# Ranking antibody variants against the toxin HicA

The target is HicA from Chloroflexota, the toxin of a bacterial toxin-antitoxin pair, and the binder is an antibody Fv. The site is a set of β-strands, rich in basic side chains, together with a short connecting loop.

Target, possibly one domain of the protein: MTGLPPLKVREVVKGLQTLGFEKIRQKGGHAIFHHQDCRRALIPIHPAKTVSPYLLSDILKHLEIEENEFLRAAGRR

Starting Fv: VH: QVQLQESGAGLVKPSETLSLTCGVAGGSISGYFWSWIRQPPGKGLEWIGEISSSGVANYNPSLKSRVTISVDTSKSQFSLKLSSVTAADTAVYYCARMGSKDSDTFGFDYWGQGTLVTVSS VL: DIQMTQSPSILSASVGDRVTITCRASQSIGFALAWYQQKPGKAPTLVIYDADDLASGVPSRFSGTESGTEFTLTISSLQPDDFATYYCQQDDPNPPTFGQGTKLEIK

A model of the two together, with the target as the first chain:
């Protein structure tokens, strides 16, 4: 179970960019973000939508990013 | 041209550890994730796990308790250890590179030729 | 885990035919899908990545499409070299999974 709130796509993008990820590809409603250490994440980017806490939790777990660290990077803490 | 080649013992006894090494030539080991993927004879492909040159590893949850992947950047090699093997682990084992921003190709773009490992008494 | 279901399991076709192989993901994977070709006794080779991008050296008769969770690989005019087994693979890292394969064989 995650303690993440729903974040707006804008907030998720801000968090990823703060942590060194850049958007390298976008098709339809998704984008790939890539870090120079080769970690990557596929993010739904529908404008004005939120990213579900479950999806974001899975993404952060795979990237080995702690939830509070991400919230600080996204400007929510 | 990037070239990958698997090496290691082709016969492993049940309950022992399967150990393979992948040599990487013709390109940088940095900037990529490197994977082990296996294929039982006549069957489909299963991703085992991956490692970056900095030692970040991710494993298939179904195998995680038995798998260790390591990297030796000075030798341009990465390796697989799979413990407590059974006949179900008999397969062709491939090493492969996952493409990245540096290659501008996102998929397993280079594969070794594969090596059959048989688990038998 | 994300299950990838390919259809058909076996496809019989003639040189010159247009063929389509389908792969369906059990949940949304965006465009994170690759297609591989494998010939007997050989390693797979990358054909398509990111759902519709052609890998280096792959002939333009190969193409990919995405619609929701359904992905296709199309060969517009089948050549003798194209008879092989094809696998889709979802590129989402939790964990990557492959379809069961489609054997494309000569009619």
């Amino acid at each position: 179970m995650t303690g993440l709130p729903p974040l707006k796509v804008r907030e998720v993008v801000k968090g990823l960019q703060t942590l060194g990820f850049e958007k390298i590809r976008q098709k339809g409603g998704h984008a790939i973000f890539h870090h120079q250490d080769c970690r990557r994440a596929l993010i739904p980017i529908h404008p004005a939508k939120t990213v579900s806490p479950y999806l974001l939790s899975d993404i952060l777990k795979h990237l080995e990013i702690e939830e509070n660290e991400f919230l600080r990077a996204a400007g929510r803490r | 041209q990037v070239q990958l080649q698997e090496s290691g013992a082709g016969l492993v006894k049940p309950s022992e550890t399967l150990s393979l090494t992948c040599g990487v030539a013709g390109g940088s080991i940095s900037g990529y994730f490197w994977s082990w993927i296996r294929q039982p004879p006549g069957k489909g492909l299963e991703w085992i796990g991956e490692i970056s040159s900095s030692g970040v590893a991710n494993y298939n949850p179904s195998l995680k308790s038995r798998v260790t992947i390591s990297v030796d950047t000075s030798k341009s090699q990465f390796s697989l250890k799979l413990s407590s093997v059974t006949a179900a682990d008999t397969a062709v084992y491939y090493c492969a590179r996952m493409g990245s921003k540096d290659s501008d190709t996102f998929g397993f773009d280079y594969w070794g030729q594969g090596t059959l490992v048989t688990v038998s008494s | 885990d994300i299950q990838m279901t390919q259809s058909p399991s076996i496809l019989s076709a003639s040189v010159g035919d247009r063929v389509t192989i389908t792969c369906r993901a059990s949940q949304s994977i965006g465009f994170a899908l690759a297609w591989y070709q494998q010939k007997p006794g050989k390693a797979p080779t990358l054909v398509i990545y990111d759902a519709d991008d052609l890998a280096s050296g792959v002939p333009s008769r190969f193409s990919g499409t995405e619609s929701g969770t359904e992905f296709t690989l199309t060969i517009s005019s089948l050549q003798p070299d194209d008879f092989a087994t094809y696998y889709c693979q979802q590129d989402d890292p939790n964990p990557p999974t492959f379809g069961q394969g489609t054997k494309l064989e000569i009619k």

Numbering runs sequentially along each chain. Antibody residues are marked heavy or light, and unmarked residues belong to HicA. Nothing here is measured in the lab: both structures and outcomes are computed.

At the start, three aspartates in CDR-L2 face R25 and K27, light F31 lies across the strands, and CDR-H3 reaches E22 and I24. Each mutant is made from the reference, the best design so far, and compared with it. Replacements carry forward only when a mutant becomes the reference.

## Heavy S100G

Heavy S100, in CDR-H3, makes no lasting contact with HicA. With glycine here, predicted affinity is essentially unchanged. Glycine does not engage the target either, so the hydroxyl appears dispensable.

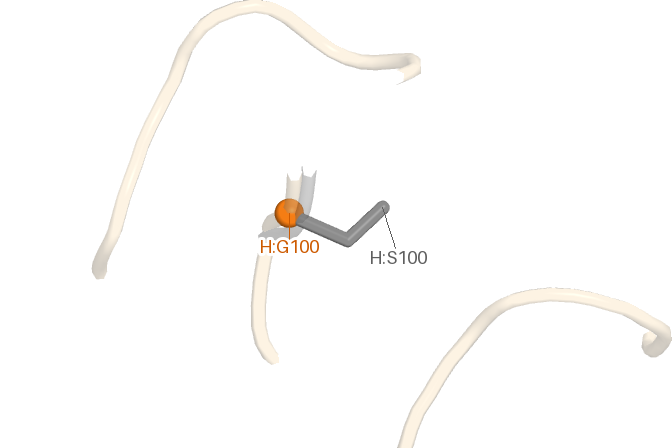
Heavy S100G, with no target residue near enough to draw; close-ups show the old side chain in gray, the new in orange and target residues in blue. These views use one predicted model apiece and draw its polar contacts as dashes; a bond that most other predictions lack is treated as absent in the text.

## Light F31R/D53Q

Light F31, in CDR-L1, rests against R25, Q26, K27, H30 and I32, while light D53, in CDR-L2, forms salt bridges with R25 and K27. Predicted affinity is lower for the double mutant, and it cannot be placed reliably on HicA. Trading a ring for a cation while removing an acid probably suits this basic patch poorly, though the two effects are not separated.

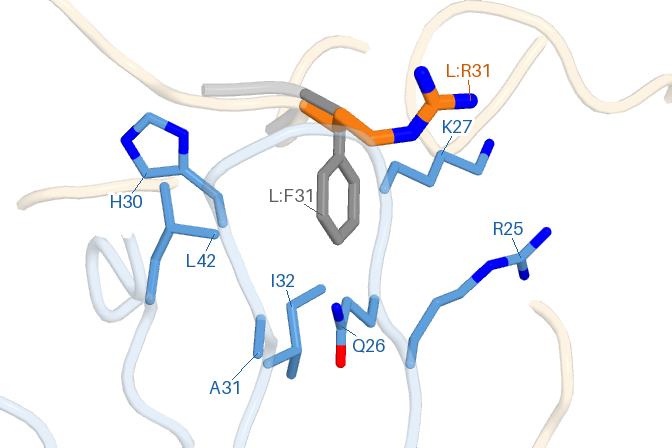
Light F31R, overlaid on the reference pose beside R25, Q26, K27, H30 and I32.

## Heavy V56G

Heavy V56 sits in CDR-H2 without a consistent partner on the target. Removing its side chain gives much higher predicted affinity, and this mutant becomes the reference. The glycine grazes Q36, D37 and C38, and heavy N58 now packs against C38. Losing the branched side chain, or gaining backbone freedom, may let CDR-H2 settle against the target's loop.

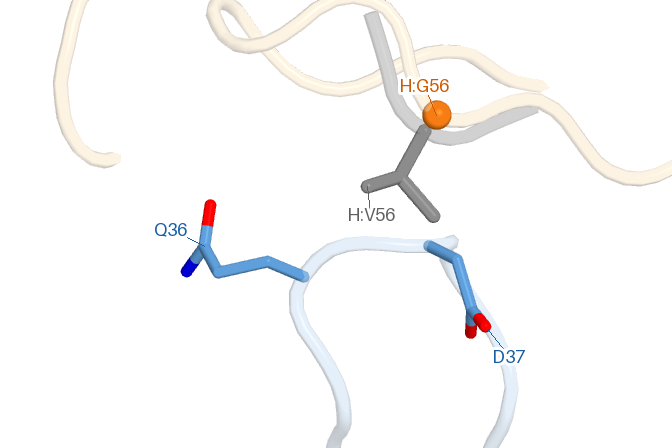
Heavy V56G near Q36 and D37.

## Heavy K101F and light P93I

Heavy K101, in CDR-H3, pairs with E22 and lies against I24, while light P93, in CDR-L3, contacts H62. Together the replacements leave predicted affinity far lower. No dependable pose emerges. Loss of the salt bridge is a plausible cause, but so is loss of the proline's restraint on its loop.

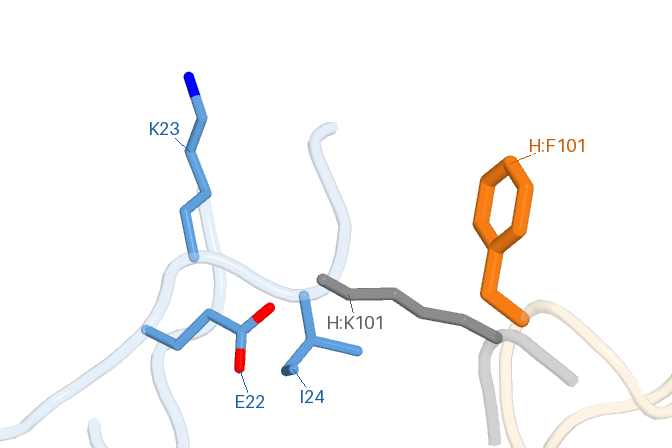
Heavy K101F on the reference pose, with E22, K23 and I24.

## Heavy F33Y

The ring of heavy F33, in CDR-H1, leans on C38. Adding a hydroxyl makes little difference to predicted affinity. Tyrosine contacts H34 and C38 and hydrogen-bonds to the H35 backbone, while heavy S54 gains a bond to Q36. These bonds may only repay the cost of stripping water from the polar groups.

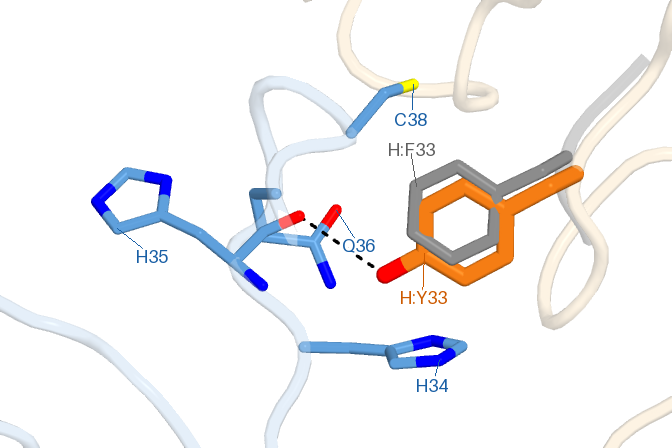
Heavy F33Y among H34, H35, Q36 and C38.

## Heavy G56T/F106W

Heavy G56 skims Q36, D37 and C38, and heavy F106, in CDR-H3, covers I24 and R25. Enlarging both gives much lower predicted affinity, with no trustworthy pose. Threonine restores a valine-like branch and tryptophan may be too large for the surface at I24, so either could be responsible.

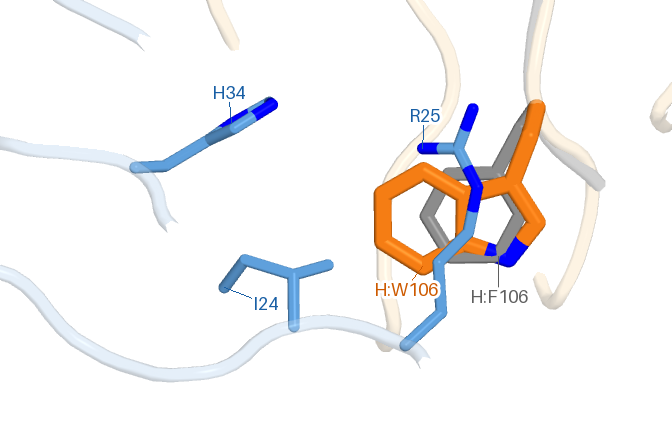
Heavy F106W on the reference pose, next to I24, R25 and H34.

## Light D50I/D53G

Light D50 lies against R25, forms a salt bridge with it and makes a backbone hydrogen bond to K27. Light D53 pairs with the charge of K27. Without these two acids, predicted affinity is far lower and the pose is uncertain. CDR-L2 probably needs negative charge opposite this basic pair, although each aspartate's share is unknown.

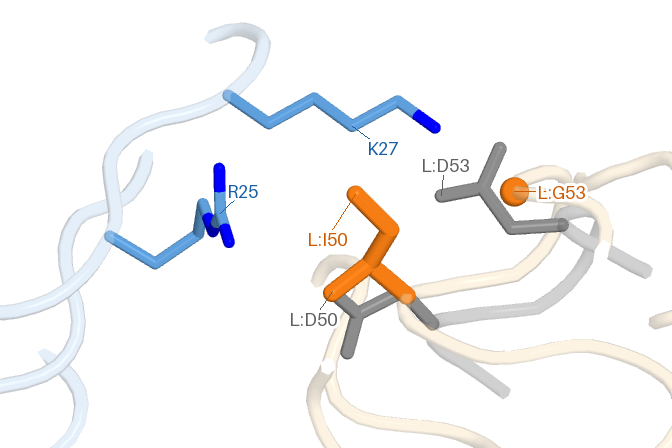
Light D50I/D53G opposite R25 and K27.

## Heavy G56R

Here heavy G56, lightly touching Q36, D37 and C38, is replaced alone. The result is sharply lower predicted affinity. Arginine reaches E64 for a salt bridge but also presses against the like-charged R39. The pose shifts: heavy E50 loses C38 and R40, and heavy S52 loses its bond to the Q36 backbone. Taken with valine, this suggests that a sizeable side chain here hinders the seating of CDR-H2.

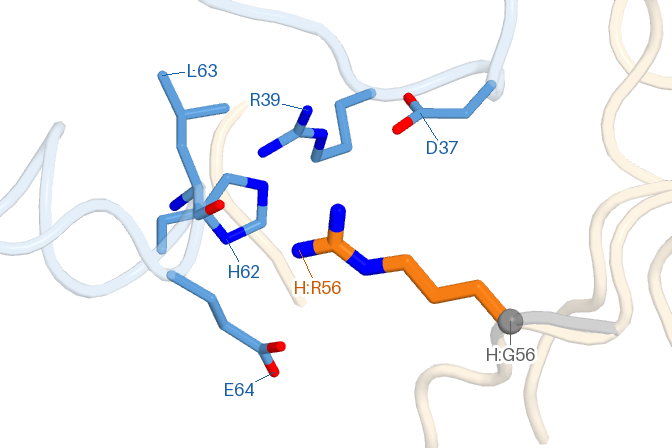
Heavy G56R with D37, R39, H62, L63 and E64.

## Light N94Y

Light N94, in CDR-L3, makes a backbone hydrogen bond to H62. Predicted affinity comes out lower with tyrosine. The bond disappears and the new residue only brushes H62, perhaps because the bulky ring finds no pocket.

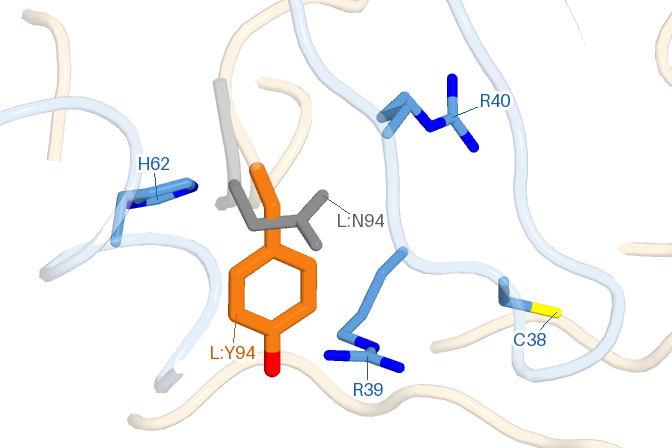
Light N94Y near C38, R39, R40 and H62.

## Light D92A

Light D92, also in CDR-L3, touches L42 and hydrogen-bonds to its backbone. The alanine mutant has higher predicted affinity and takes over as the reference. It keeps the L42 packing, and heavy N58 gains a hydrogen bond to the C38 backbone. Beside a leucine, a methyl group is probably cheaper to bury than a carboxylate.

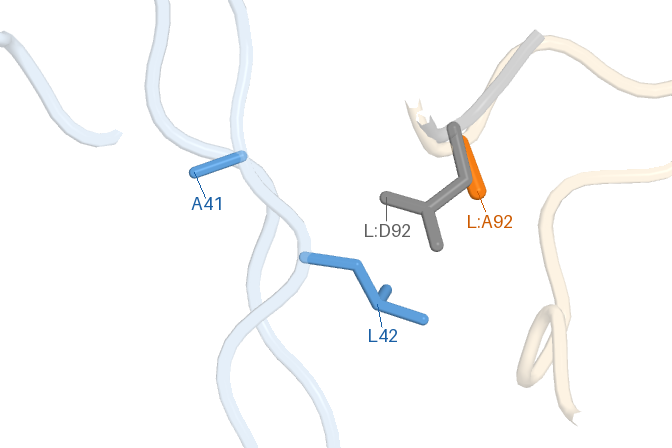
Light D92A beside A41 and L42.

## Heavy E50K

Heavy E50, in CDR-H2, contacts C38 and forms a salt bridge with R40. Reversing its charge leaves predicted affinity about level. Lysine keeps the C38 contact and hydrogen-bonds to H34, but sits near the positive R40. Light D91 and light A92 pick up R40, while heavy N58, heavy K101 and light N94 lose hydrogen bonds. The gains and losses seem to cancel.

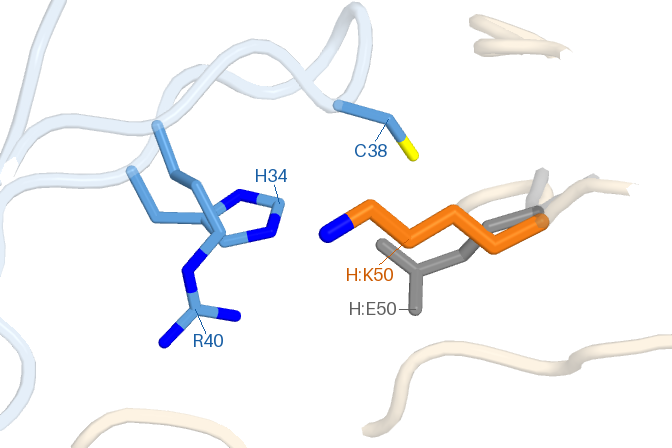
Heavy E50K with H34, C38 and R40.

## Heavy S54T

Heavy S54 makes glancing contact with Q36 from CDR-H2. Threonine has no appreciable effect on predicted affinity. It touches Q36 just as lightly, so there is probably room for its methyl group. A salt bridge also appears between heavy K64 and the target's E64, without evident benefit.

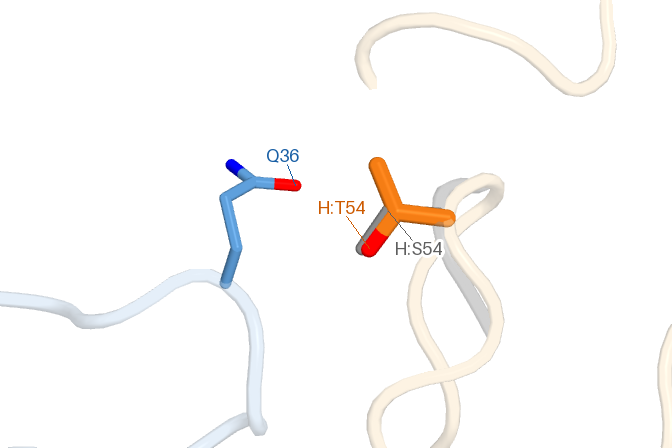
Heavy S54T next to Q36.

## Light I29F

Light I29, in CDR-L1, only just reaches L42. With phenylalanine, predicted affinity is much lower. The direct contact stays marginal, but light A92 moves from L42 to I32, and light N94 loses its bonds to C38 and R40. The ring may disturb the antibody's own packing and so displace CDR-L3.

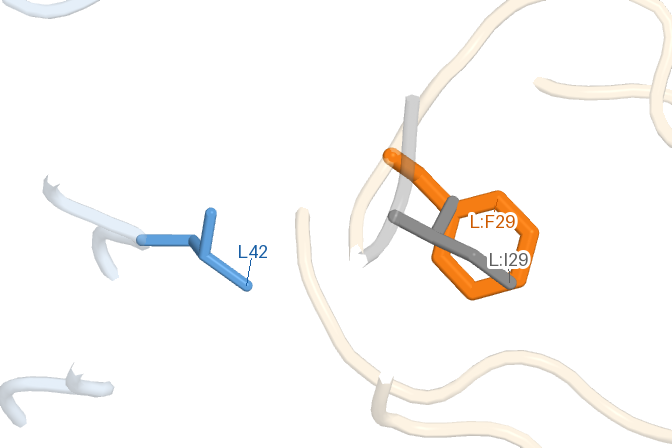
Light I29F near L42.

## Light D53K

Light D53 forms a salt bridge with K27. Predicted affinity holds roughly steady when it becomes lysine. The new side chain finds no stable partner. Elsewhere, heavy K64 pairs with the target's E64, heavy S52 loses packing against Q36, and light N94 switches its R40 bond to the backbone.

Neighbouring acids probably suffice for this patch. That points toward light F31R and light D50I in the earlier double mutants, though neither is tested alone.

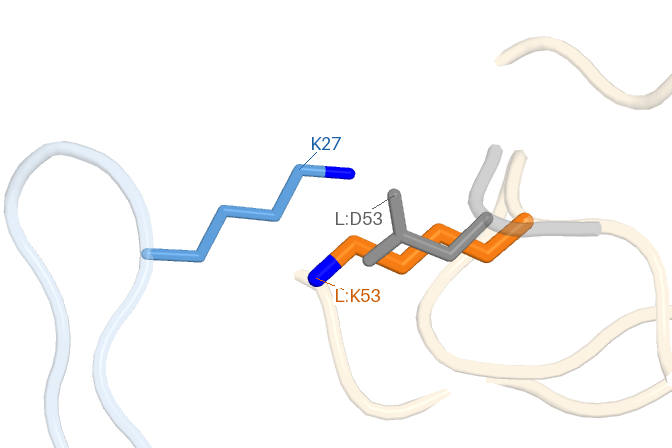
Light D53K beside K27.

## Light N94G/P96L

In the reference, light N94 lies against R40 and hydrogen-bonds to it and to the C38 backbone, while light P96 scarcely reaches R40. This CDR-L3 pair yields higher predicted affinity and becomes the reference.

Glycine makes no persistent contact, but leucine packs against R40. Light D91 gains a salt bridge to R40, and light P93 takes over L42 as light A92 moves to I32. Added flexibility and a larger nonpolar surface may together reseat the loop, but neither replacement can be credited alone.

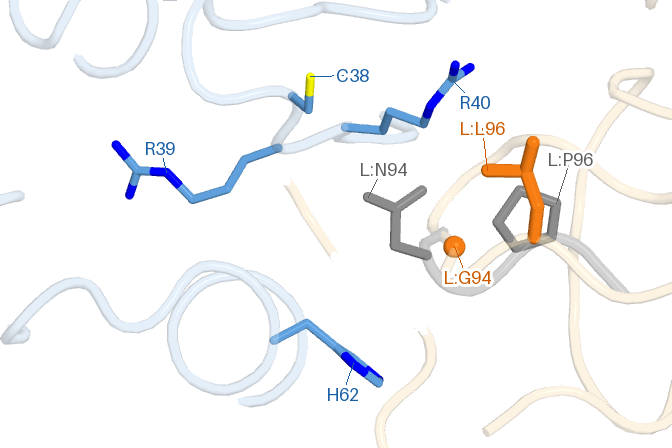
Light N94G/P96L with C38, R39, R40 and H62.

## Light I29M

Light I29, still at the fringe of L42, now becomes methionine. Predicted affinity is lower. Methionine touches L42 just as faintly, and light D91 loses its salt bridge with R40. As with phenylalanine, the changes show up in CDR-L3, suggesting that isoleucine's shape supports that loop.

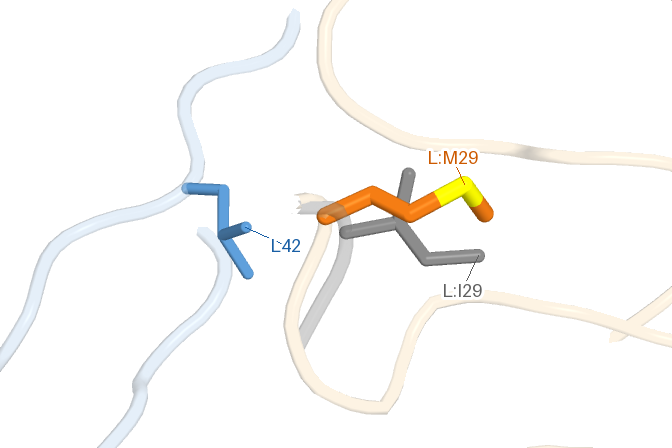
Light I29M near L42.

## What HicA wants from a binder

The best design combines heavy V56G with light D92A/N94G/P96L. Its predicted affinity is far higher than that of the starting Fv, and its interface is modelled with confidence.

Final Fv: VH: QVQLQESGAGLVKPSETLSLTCGVAGGSISGYFWSWIRQPPGKGLEWIGEISSSGGANYNPSLKSRVTISVDTSKSQFSLKLSSVTAADTAVYYCARMGSKDSDTFGFDYWGQGTLVTVSS VL: DIQMTQSPSILSASVGDRVTITCRASQSIGFALAWYQQKPGKAPTLVIYDADDLASGVPSRFSGTESGTEFTLTISSLQPDDFATYYCQQDAPGPLTFGQGTKLEIK

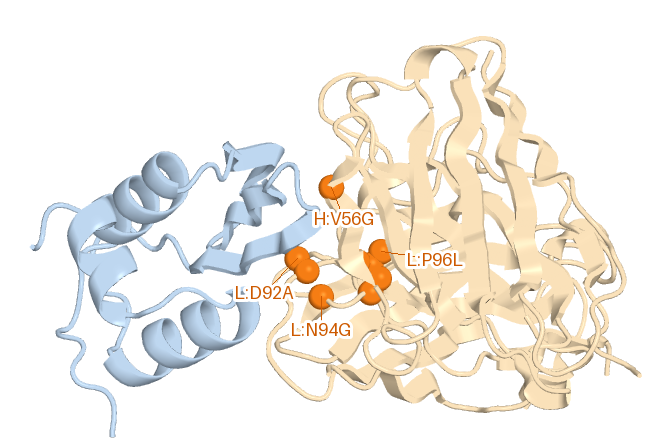
The final complex, with HicA pale blue, the antibody pale orange and side chains that differ from the start as orange spheres.

Along the strands, the predictions favor aromatic packing flanked by complementary charges. Light F31 spreads over R25, Q26, K27, H30 and I32, and heavy F106 covers I24 and R25. Light D50 and light D52 meet R25 and K27, while heavy K101 meets E22. The case for these residues rests on modelled contacts and, for most, on double mutants.

At the target's loop, glycine is favored at heavy 56, with heavy S52 and heavy S54 bonding to Q36, and heavy F33 and heavy N58 against C38. Around I32, R40 and L42, the preferred CDR-L3 keeps the acid at light 91 and is otherwise largely nonpolar, with alanine at 92, proline at 93, and glycine at 94 paired with leucine at 96.

Modest replacements at heavy 33, 54 and 100 are tolerated, as is charge reversal at either heavy 50 or light 53. The predictions disfavor bulk at heavy 56, tyrosine at light 94, phenylalanine or methionine at light 29, and removing the acids at light 50 and 53 together.